# Reshaping a nanobody against endoribonuclease YbeY

The starting design is a 117-residue nanobody that sits across several strands of its target, endoribonuclease YbeY, and also reaches a helix and a largely hydrophobic loop. Every structure and binding effect described here is computed, and none is measured.

Target sequence: MIELDNRTSLNVDEAFLNKIASIFTDKEIELIITSKDEIKEINKEHRNIDAPTDVLSFPYVEMPMSPLGSIVISSAHVEELSRELGHTQDDELALLFIHGLLHLLGFDHEVDTGEMREEEARLIKEFDLPKSLIIRTQG

Starting nanobody: QLQLVESGGGLVQAGGSLRLSCTASGSTAQMGWFRQGPGKEREFVASITWLRQRQYYVDSVKGRFTISRDNAKNTLYLQMNSLKSEDTAVYYCAADSAFTRSGDLHWGKGTRVTVSS

Here is the predicted structure of the unmutated complex.
């Protein structure tokens, strides 16, 4: 179940994102949609990088009743990329959410043998997202 | 290495109040309090998330204890009201680091709370 904190005017199809998440977990996920400036500050504070980014994931170590983790998404990146690539904002948001969700689940494409990218492609197909998103996840 | 330093423990009479603090040396995604009473295993008390500041409590302390955090100071608090003798324990601050995916929490050294009847 997604606990949405939308700090922007971006429209969020929460039911669709919950449908994706429910394949993997019954745990709560904190989803924060925020500004370019705020995600930059979060990124600087926790990853020691002073630059905006499109999605950050914060997996939680298990405590009783704890959520799976937090996902932070920049509405500015969703708006810019959807416009540049000709996708809907909903499709672009779903891609960033899938990316963040897989990181919460322990996927890490920097040390794997392609498992995360394969799972991203599978979900893009399963949820009838534009196939052009598969090319974007590769690179 | 993330370091956690608790303070605020002491001796208090039943029905009294006490406020614990825990200062972290860096950013955390989750912080919480656990306690270990005499001859008992360490048990969960309360936790709070970083961005949403969602609070979770064990049933035995609901309505009496309040967890909070000040992210600007990297500090976690536990306000304990209506204290009972069964609340006597060493209270430990726990946190997971925002930059680690380990299955283990980081722990402070604890602060002792003694509730006298």
């Amino acid at each position: 179940m997604i606990e949405l904190d939308n700090r922007t005017s971006l429209n969020v199809d929460e039911a669709f994102l919950n449908k994706i998440a429910s394949i993997f977990t019954d745990k709560e996920i904190e989803l924060i949609i925020t500004s370019k400036d705020e995600i930059k500050e979060i990124n600087k504070e926790h990853r020691n990088i002073d630059a905006p980014t499109d999605v950050l994931s914060f997996p939680y170590v298990e405590m009783p009743m704890s959520p799976l983790g937090s996902i932070v998404i920049s509405s500015a990146h969703v708006e810019e990329l959807s416009r540049e690539l000709g996708h809907t904002q909903d499709d672009e948001l779903a891609l960033l959410f899938i990316h963040g969700l897989l990181h919460l689940l322990g996927f890490d494409h920097e040390v794997d043998t392609g498992e995360m990218r394969e799972e991203e492609a599978r979900l893009i197909k399963e949820f009838d997202l534009p196939k052009s998103l598969i090319i974007r996840t590769q690179g | 290495q993330l370091q956690l330093v608790e303070s605020g423990g002491g001796l208090v009479q039943a029905g009294g109040s006490l406020r614990l603090s825990c200062t972290a040396s860096g950013s955390t995604a989750q912080m919480g309090w656990f306690r270990q009473g005499p001859g008992k295993e360490r048990e969960f008390v309360a936790s709070i998330t970083w961005l949403r500041q969602r609070q979770y409590y064990v049933d035995s302390v609901k309505g009496r204890f309040t967890i909070s955090r000040d992210n600007a100071k990297n500090t976690l608090y536990l306000q304990m009201n209506s204290l009972k003798s069964e609340d006597t324990a060493v209270y430990y601050c726990a946190a997971d680091s925002a930059f680690t995916r380990s299955g283990d929490l980081h722990w402070g050294k604890g602060t002792r709370v003694t509730v006298s009847s």

Numbering is sequential along each chain and follows no antibody scheme. Residues belong to the binder unless marked as the target's. Arg52 and Arg54 face an acidic patch formed by target Glu3, Asp5, Glu28 and Glu30. Gln30 and Asp96 hydrogen-bond to the backbone of target Val61 in the loop, while Ala98 and Phe99 meet target His46 in the helix.

## 1. Tyr56His/Asp96Asn

Tyr56 hydrogen-bonds to target Glu28 and rests against target Met65 and Pro67, while Asp96 holds the backbone of target Val61. What does Tyr56His/Asp96Asn do?

Predicted binding is reduced, so the starting design stays. His56 keeps only target Met65, and Asn96 touches target Val61 without bonding to it. The lost hydrogen bonds are a likely cause, though either replacement could be responsible.

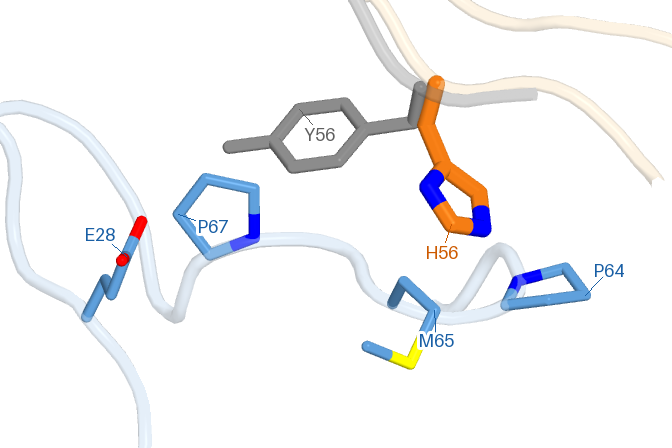
Tyr56His near target Glu28, Met65 and Pro67, with the old side chain gray, the new one orange and target residues blue. Throughout, dashed lines are the polar contacts of just the one model drawn; only those that persist from model to model count as bonds in the text.

## 2. Ser102Met/Leu105Ile

Ser102 grazes target Val61, and Leu105 lies against target Val61 and Met63. How does Ser102Met/Leu105Ile fare?

Predicted binding is essentially unchanged, and the pair is not kept. Met102 finds no lasting partner, while Ile105 keeps leucine's contacts, suggesting that a similar aliphatic side chain can serve there.

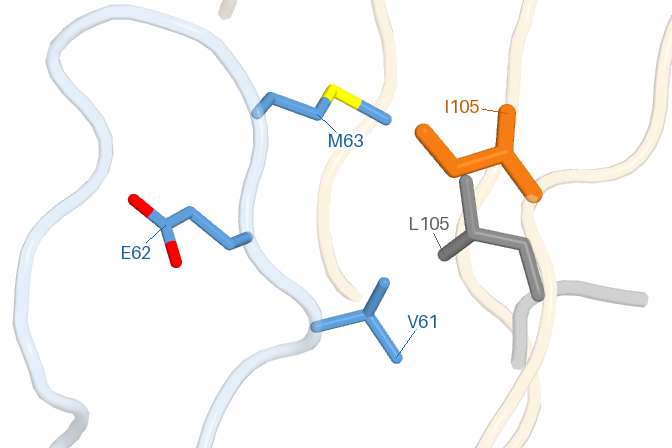
Leu105Ile beside target Val61, Glu62 and Met63.

## 3. Arg52Lys/Leu105Phe

Arg52 forms a salt bridge with target Asp5 and touches target Glu30 and Ile32. With Leu105 against target Val61 and Met63, what follows from Arg52Lys/Leu105Phe?

Predicted affinity is lower, and both are dropped. The new residues keep the same neighbours, but the salt bridge disappears, as does Gln30's bond to target Val61. The bulkier phenylalanine may disturb the fit at the loop, although its effect is not isolated.

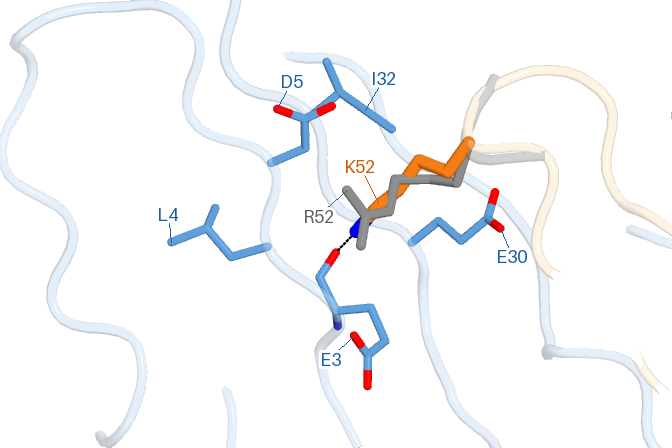
Arg52Lys among target Asp5, Glu30 and Ile32.

## 4. Arg54Phe/Phe99Tyr

Arg54 makes salt bridges with target Glu3 and Glu28, and Phe99 leans on target His46 and Arg47. How does the design respond to Arg54Phe/Phe99Tyr?

The pair reduces predicted binding and is set aside. Tyr99 gains a hydrogen bond from its backbone to target His46, but Phe54 sits against the glutamates with no charge to offer, probably a poor exchange. Gln30 also loses its bond to target Val61.

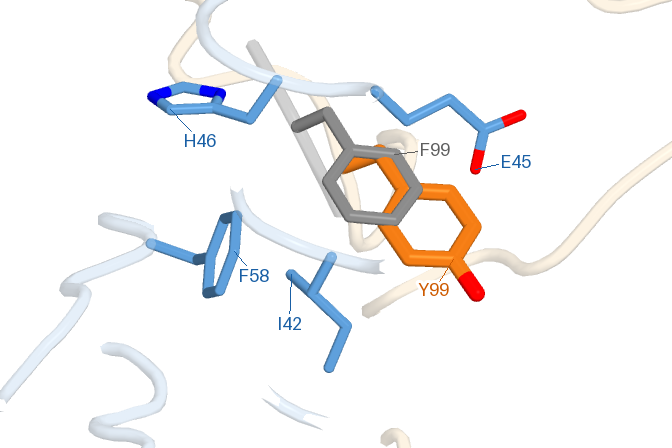
Phe99Tyr near target Ile42, Glu45, His46 and Phe58, with the old binder laid onto the new pose.

## 5. Asp96Gln/Ala98Met

Asp96 bonds to the backbone of target Val61, and Ala98 touches target His46. What happens when Asp96Gln/Ala98Met lengthens both side chains?

Predicted binding is improved, making this the best design so far. Gln96 bonds to the backbone of target Pro59 and Val61 and touches target Tyr60, while Met98 only brushes target His46. The pose shifts, bringing Leu51 to target Glu3 and Asp5 and parting Thr49 from target Glu30. Glutamine's reach and its ability to both donate and accept hydrogen bonds plausibly help, though the credit belongs to the pair.

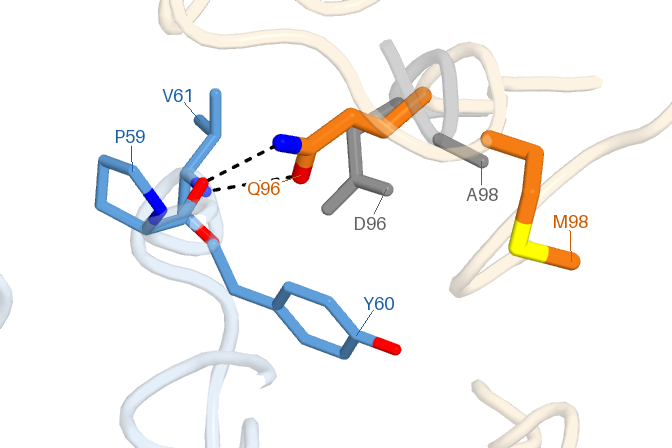
Asp96Gln/Ala98Met with target Pro59, Tyr60 and Val61, the old binder overlaid on the new pose.

## 6. Met31Asn/Leu51Asp

Met31 skims target Met63, and Leu51 now lies against target Glu3, Asp5 and Glu30. Where does Met31Asn/Leu51Asp lead?

Predicted affinity is far lower, and neither is kept. The variant cannot be placed reliably, so its contacts are unknown. Asp51 may be repelled by the acidic patch, and replacing Met31 could unsettle the nanobody itself.

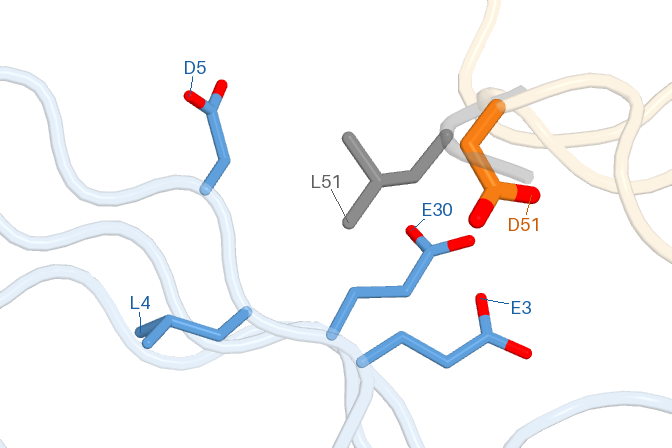
Leu51Asp near target Glu3, Asp5 and Glu30, with the variant laid onto the earlier pose.

## 7. Trp50Val/Gly103Pro

Trp50 now hydrogen-bonds to target Glu30 and Tyr60 and touches target Ile32, while Gly103 hardly reaches target Val61. What comes of Trp50Val/Gly103Pro?

Predicted affinity is higher, and both are carried forward. Val50 has no steady partner, but Pro103 settles against target Val61. The pose shifts again: Thr49 regains its bond to target Glu30, Phe44 meets target Met65, and Leu51 leaves the acidic patch. Removing the large ring may let the binder seat better, and proline may stiffen its own loop.

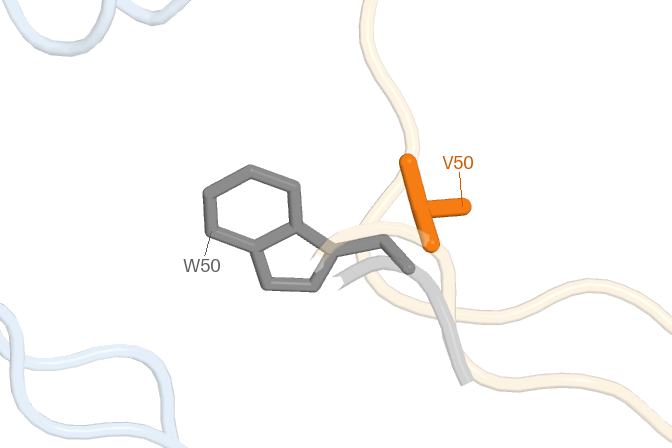
Trp50Val, with the old binder laid onto the new pose.

## 8. Leu51Trp/Leu105Lys

Leu51 now rests on target Ile32 and Phe58, and Leu105 on target Val61 and Met63. What is the effect of Leu51Trp/Leu105Lys?

Predicted binding is greatly reduced, so both leucines stay. Trp51 reaches further, to target Ile42, Ser70 and Val72, while Lys105 trades its hydrophobic partners for a salt bridge and backbone hydrogen bond with target Glu62. Arg52 loses its salt bridge. The added contacts apparently cannot offset crowding at position 51 or lost hydrophobic cover at 105.

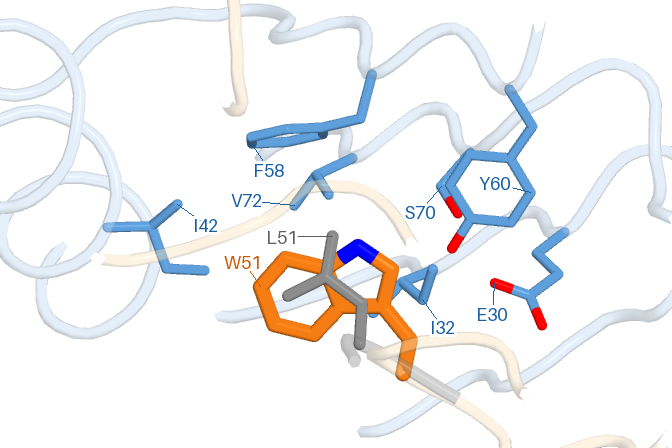
Leu51Trp among target Ile32, Ile42, Phe58, Ser70 and Val72.

## 9. Gly32Leu/Pro103Ala

Gly32 lies at the edge of target Met63, and Pro103 contacts target Val61. How does Gly32Leu/Pro103Ala compare?

Its predicted affinity is far lower, and it is discarded. Leu32 meets target Met63 and Ala103 keeps target Val61, but Gln30 loses its hold on both and bonds to target Ser66 instead. Leucine may displace Gln30, and losing proline may loosen the binder's loop.

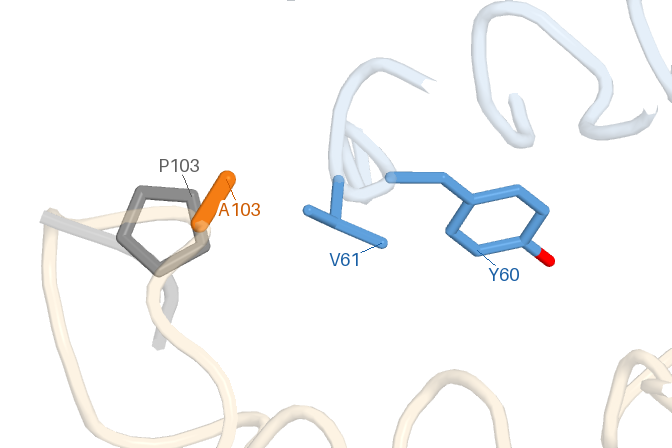
Pro103Ala beside target Tyr60 and Val61.

## 10. Ala29Leu/Arg52Met

Ala29 touches target Tyr60, and Arg52 now forms salt bridges with target Glu3 and Asp5. What does Ala29Leu/Arg52Met bring?

It improves predicted binding and becomes the best design so far. Leu29 spans target Phe58 and Tyr60, Met52 lies along target Glu3, Asp5, Glu30 and Ile32, and Leu51's backbone bonds to target Arg7. Better packing seems to outweigh the lost salt bridges, though the two contributions cannot be separated.

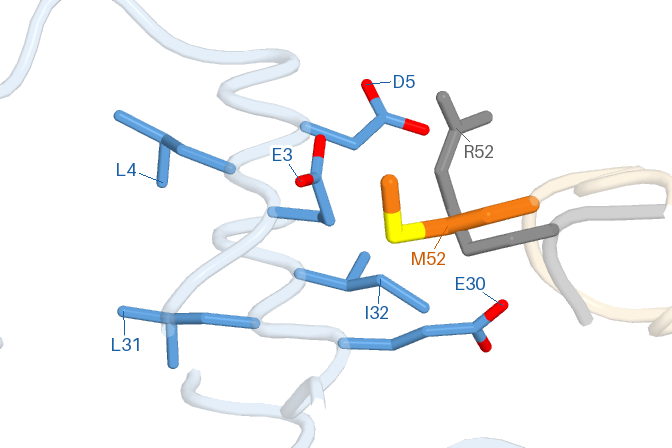
Arg52Met with target Glu3, Asp5, Glu30 and Ile32.

## 11. Leu29Asn/Leu105Ala

Leu29 covers target Phe58 and Tyr60, and Leu105 covers target Val61 and Met63. What happens with Leu29Asn/Leu105Ala?

Predicted binding is sharply reduced, and the leucines remain. Asn29 bonds to the backbone of target Pro59 but loses target Phe58, Ala105 touches only target Glu62, and Gln30's bond to target Val61 breaks. New polar contacts seem a poor substitute for hydrophobic ones here.

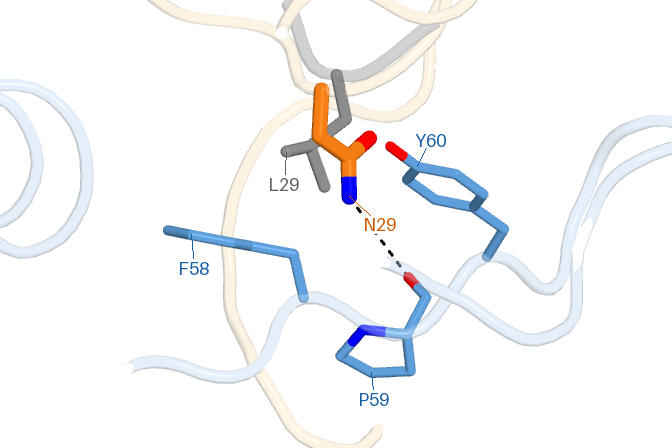
Leu29Asn beside target Phe58, Pro59 and Tyr60.

## 12. Gln30Leu/Arg101Gly

Gln30 touches target Tyr60 and Met63 and bonds to target Val61, whereas Arg101 has no stable contact. What does Gln30Leu/Arg101Gly do?

Predicted affinity is about the same, and the pair is not adopted. Leu30 retains only target Met63, and Gly101 stays unengaged. Leucine's hydrophobic contact may compensate for the missing bond.

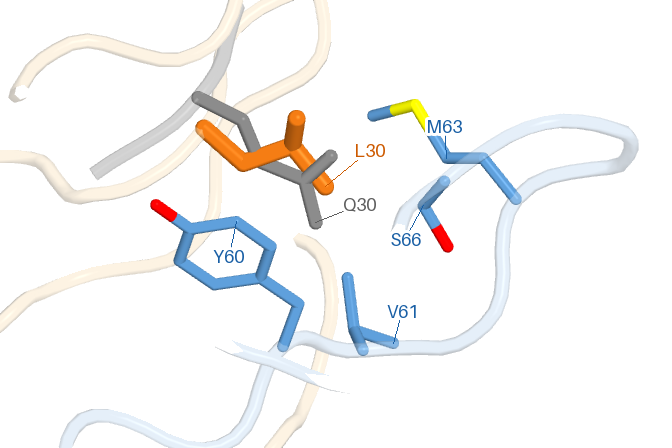
Gln30Leu near target Tyr60, Val61, Met63 and Ser66.

## 13. Arg101Gly/Asp104Val

Arg101 lacks a regular partner, and Asp104 just brushes target Val61. How does Arg101Gly/Asp104Val turn out?

Predicted binding is effectively unchanged, so the best design so far stands. Neither new residue adds a contact, which suggests that these positions are peripheral.

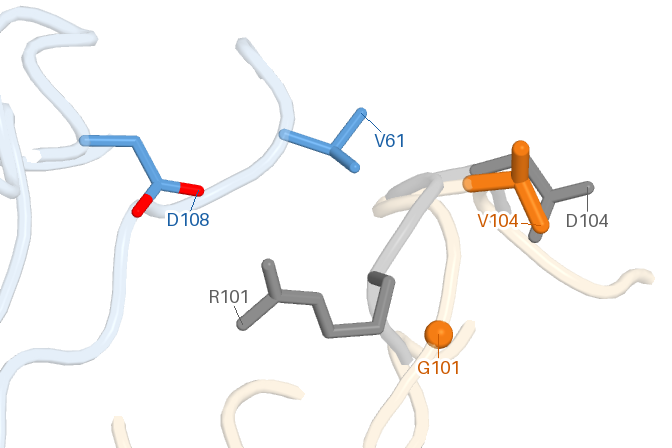
Arg101Gly/Asp104Val with target Val61 and Asp108.

## 14. Thr28Ser/Gln30Leu

Thr28 makes no lasting contact, while Gln30 engages target Tyr60, Val61 and Met63. What results from Thr28Ser/Gln30Leu?

Predicted affinity stays roughly level, and neither is retained. Ser28 remains free, Leu30 touches target Tyr60 and Met63 without the hydrogen bond, and Pro103 reaches target Pro59. Packing may again balance the loss.

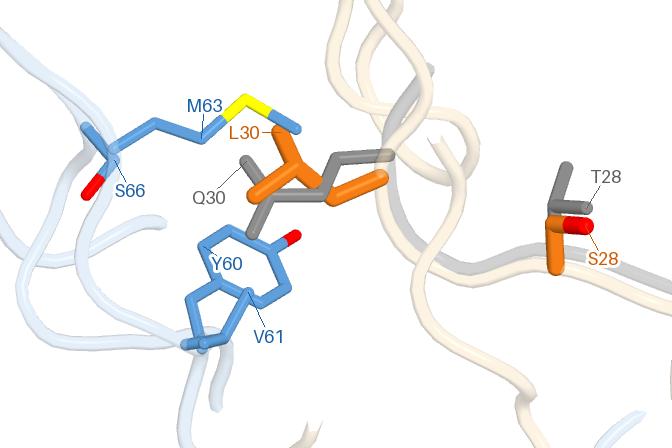
Thr28Ser/Gln30Leu with target Tyr60, Val61, Met63 and Ser66.

## 15. Gln30Leu/Thr100Gly

Gln30 has those same partners, and Thr100 has no steady one. Does Gln30Leu/Thr100Gly alter the prediction?

It leaves predicted binding about unchanged and is not carried forward. Leu30 touches target Met63, Gly100 stays unengaged, and Leu51 loses target Ile32. Gln30's hydrogen bond appears dispensable when leucine takes its place.

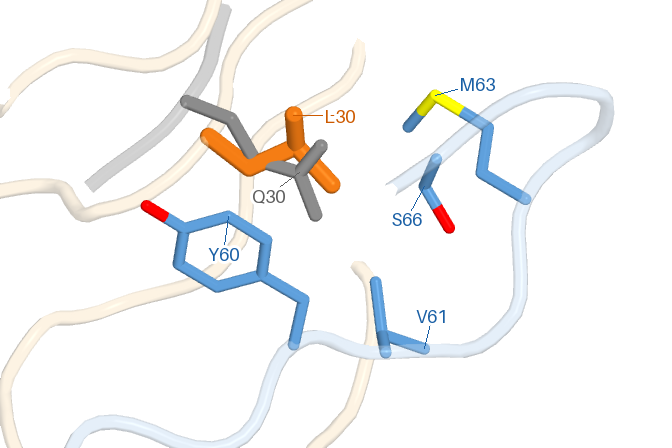
Gln30Leu beside target Tyr60, Val61, Met63 and Ser66.

## 16. Thr49Tyr/Arg54His

Thr49 hydrogen-bonds to target Glu30 and touches target Tyr60 and Pro67, while Arg54 pairs with target Glu3 and Glu28. How does Thr49Tyr/Arg54His fare?

Predicted affinity is lower, and both are dropped. Tyr49 gains target Ser66 but loses target Glu30. His54 hydrogen-bonds to target Glu3 and Glu30 without forming salt bridges. The lost charge pairing may matter, as may tyrosine's bulk, since Gln30, Leu51 and Tyr56 also lose contacts.

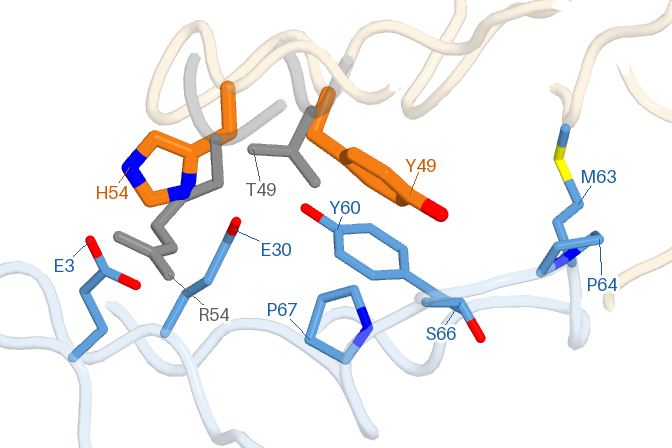
Thr49Tyr/Arg54His with target Glu3, Glu30, Tyr60, Ser66 and Pro67.

## What the predictions favor

The best design overall carries Ala29Leu/Trp50Val/Arg52Met/Asp96Gln/Ala98Met/Gly103Pro. Its predicted binding is greatly improved over the start, and its interface is modelled with confidence.

Final nanobody: QLQLVESGGGLVQAGGSLRLSCTASGSTLQMGWFRQGPGKEREFVASITVLMQRQYYVDSVKGRFTISRDNAKNTLYLQMNSLKSEDTAVYYCAAQSMFTRSPDLHWGKGTRVTVSS

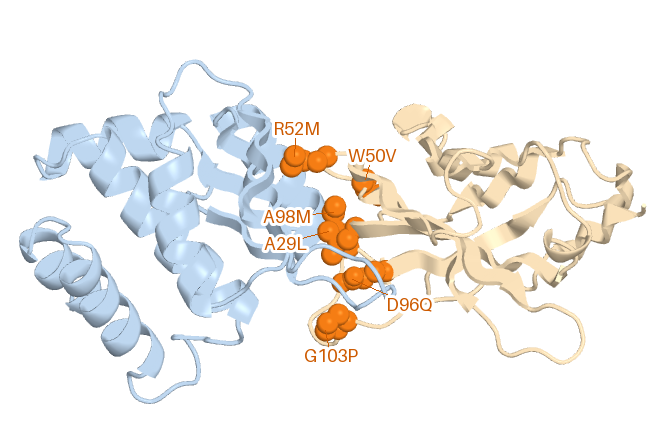
The final complex, with the target pale blue, the binder pale orange and side chains that differ from the start as orange spheres.

Because replacements came in pairs, preferences at single positions are inferences. The predictions favor medium-sized hydrophobic side chains on the target's nonpolar surface: Leu29 on target Phe58 and Tyr60, Leu51 on target Ile32 and Phe58, and leucine or isoleucine at 105 on target Val61 and Met63. Gln96 supplies hydrogen bonds to the target's backbone, Phe44 and Pro103 suit its loop, and Met98 and Phe99 cover target His46.

At the acidic patch, they favor a positive Arg54 and the hydrogen-bonding hydroxyls of Thr49 and Tyr56, while uncharged methionine serves at 52 and compact valine at 50. They disfavor aspartate or tryptophan at 51, added bulk at 32 or 49, a polar residue at 29, and a charged or very small one at 105.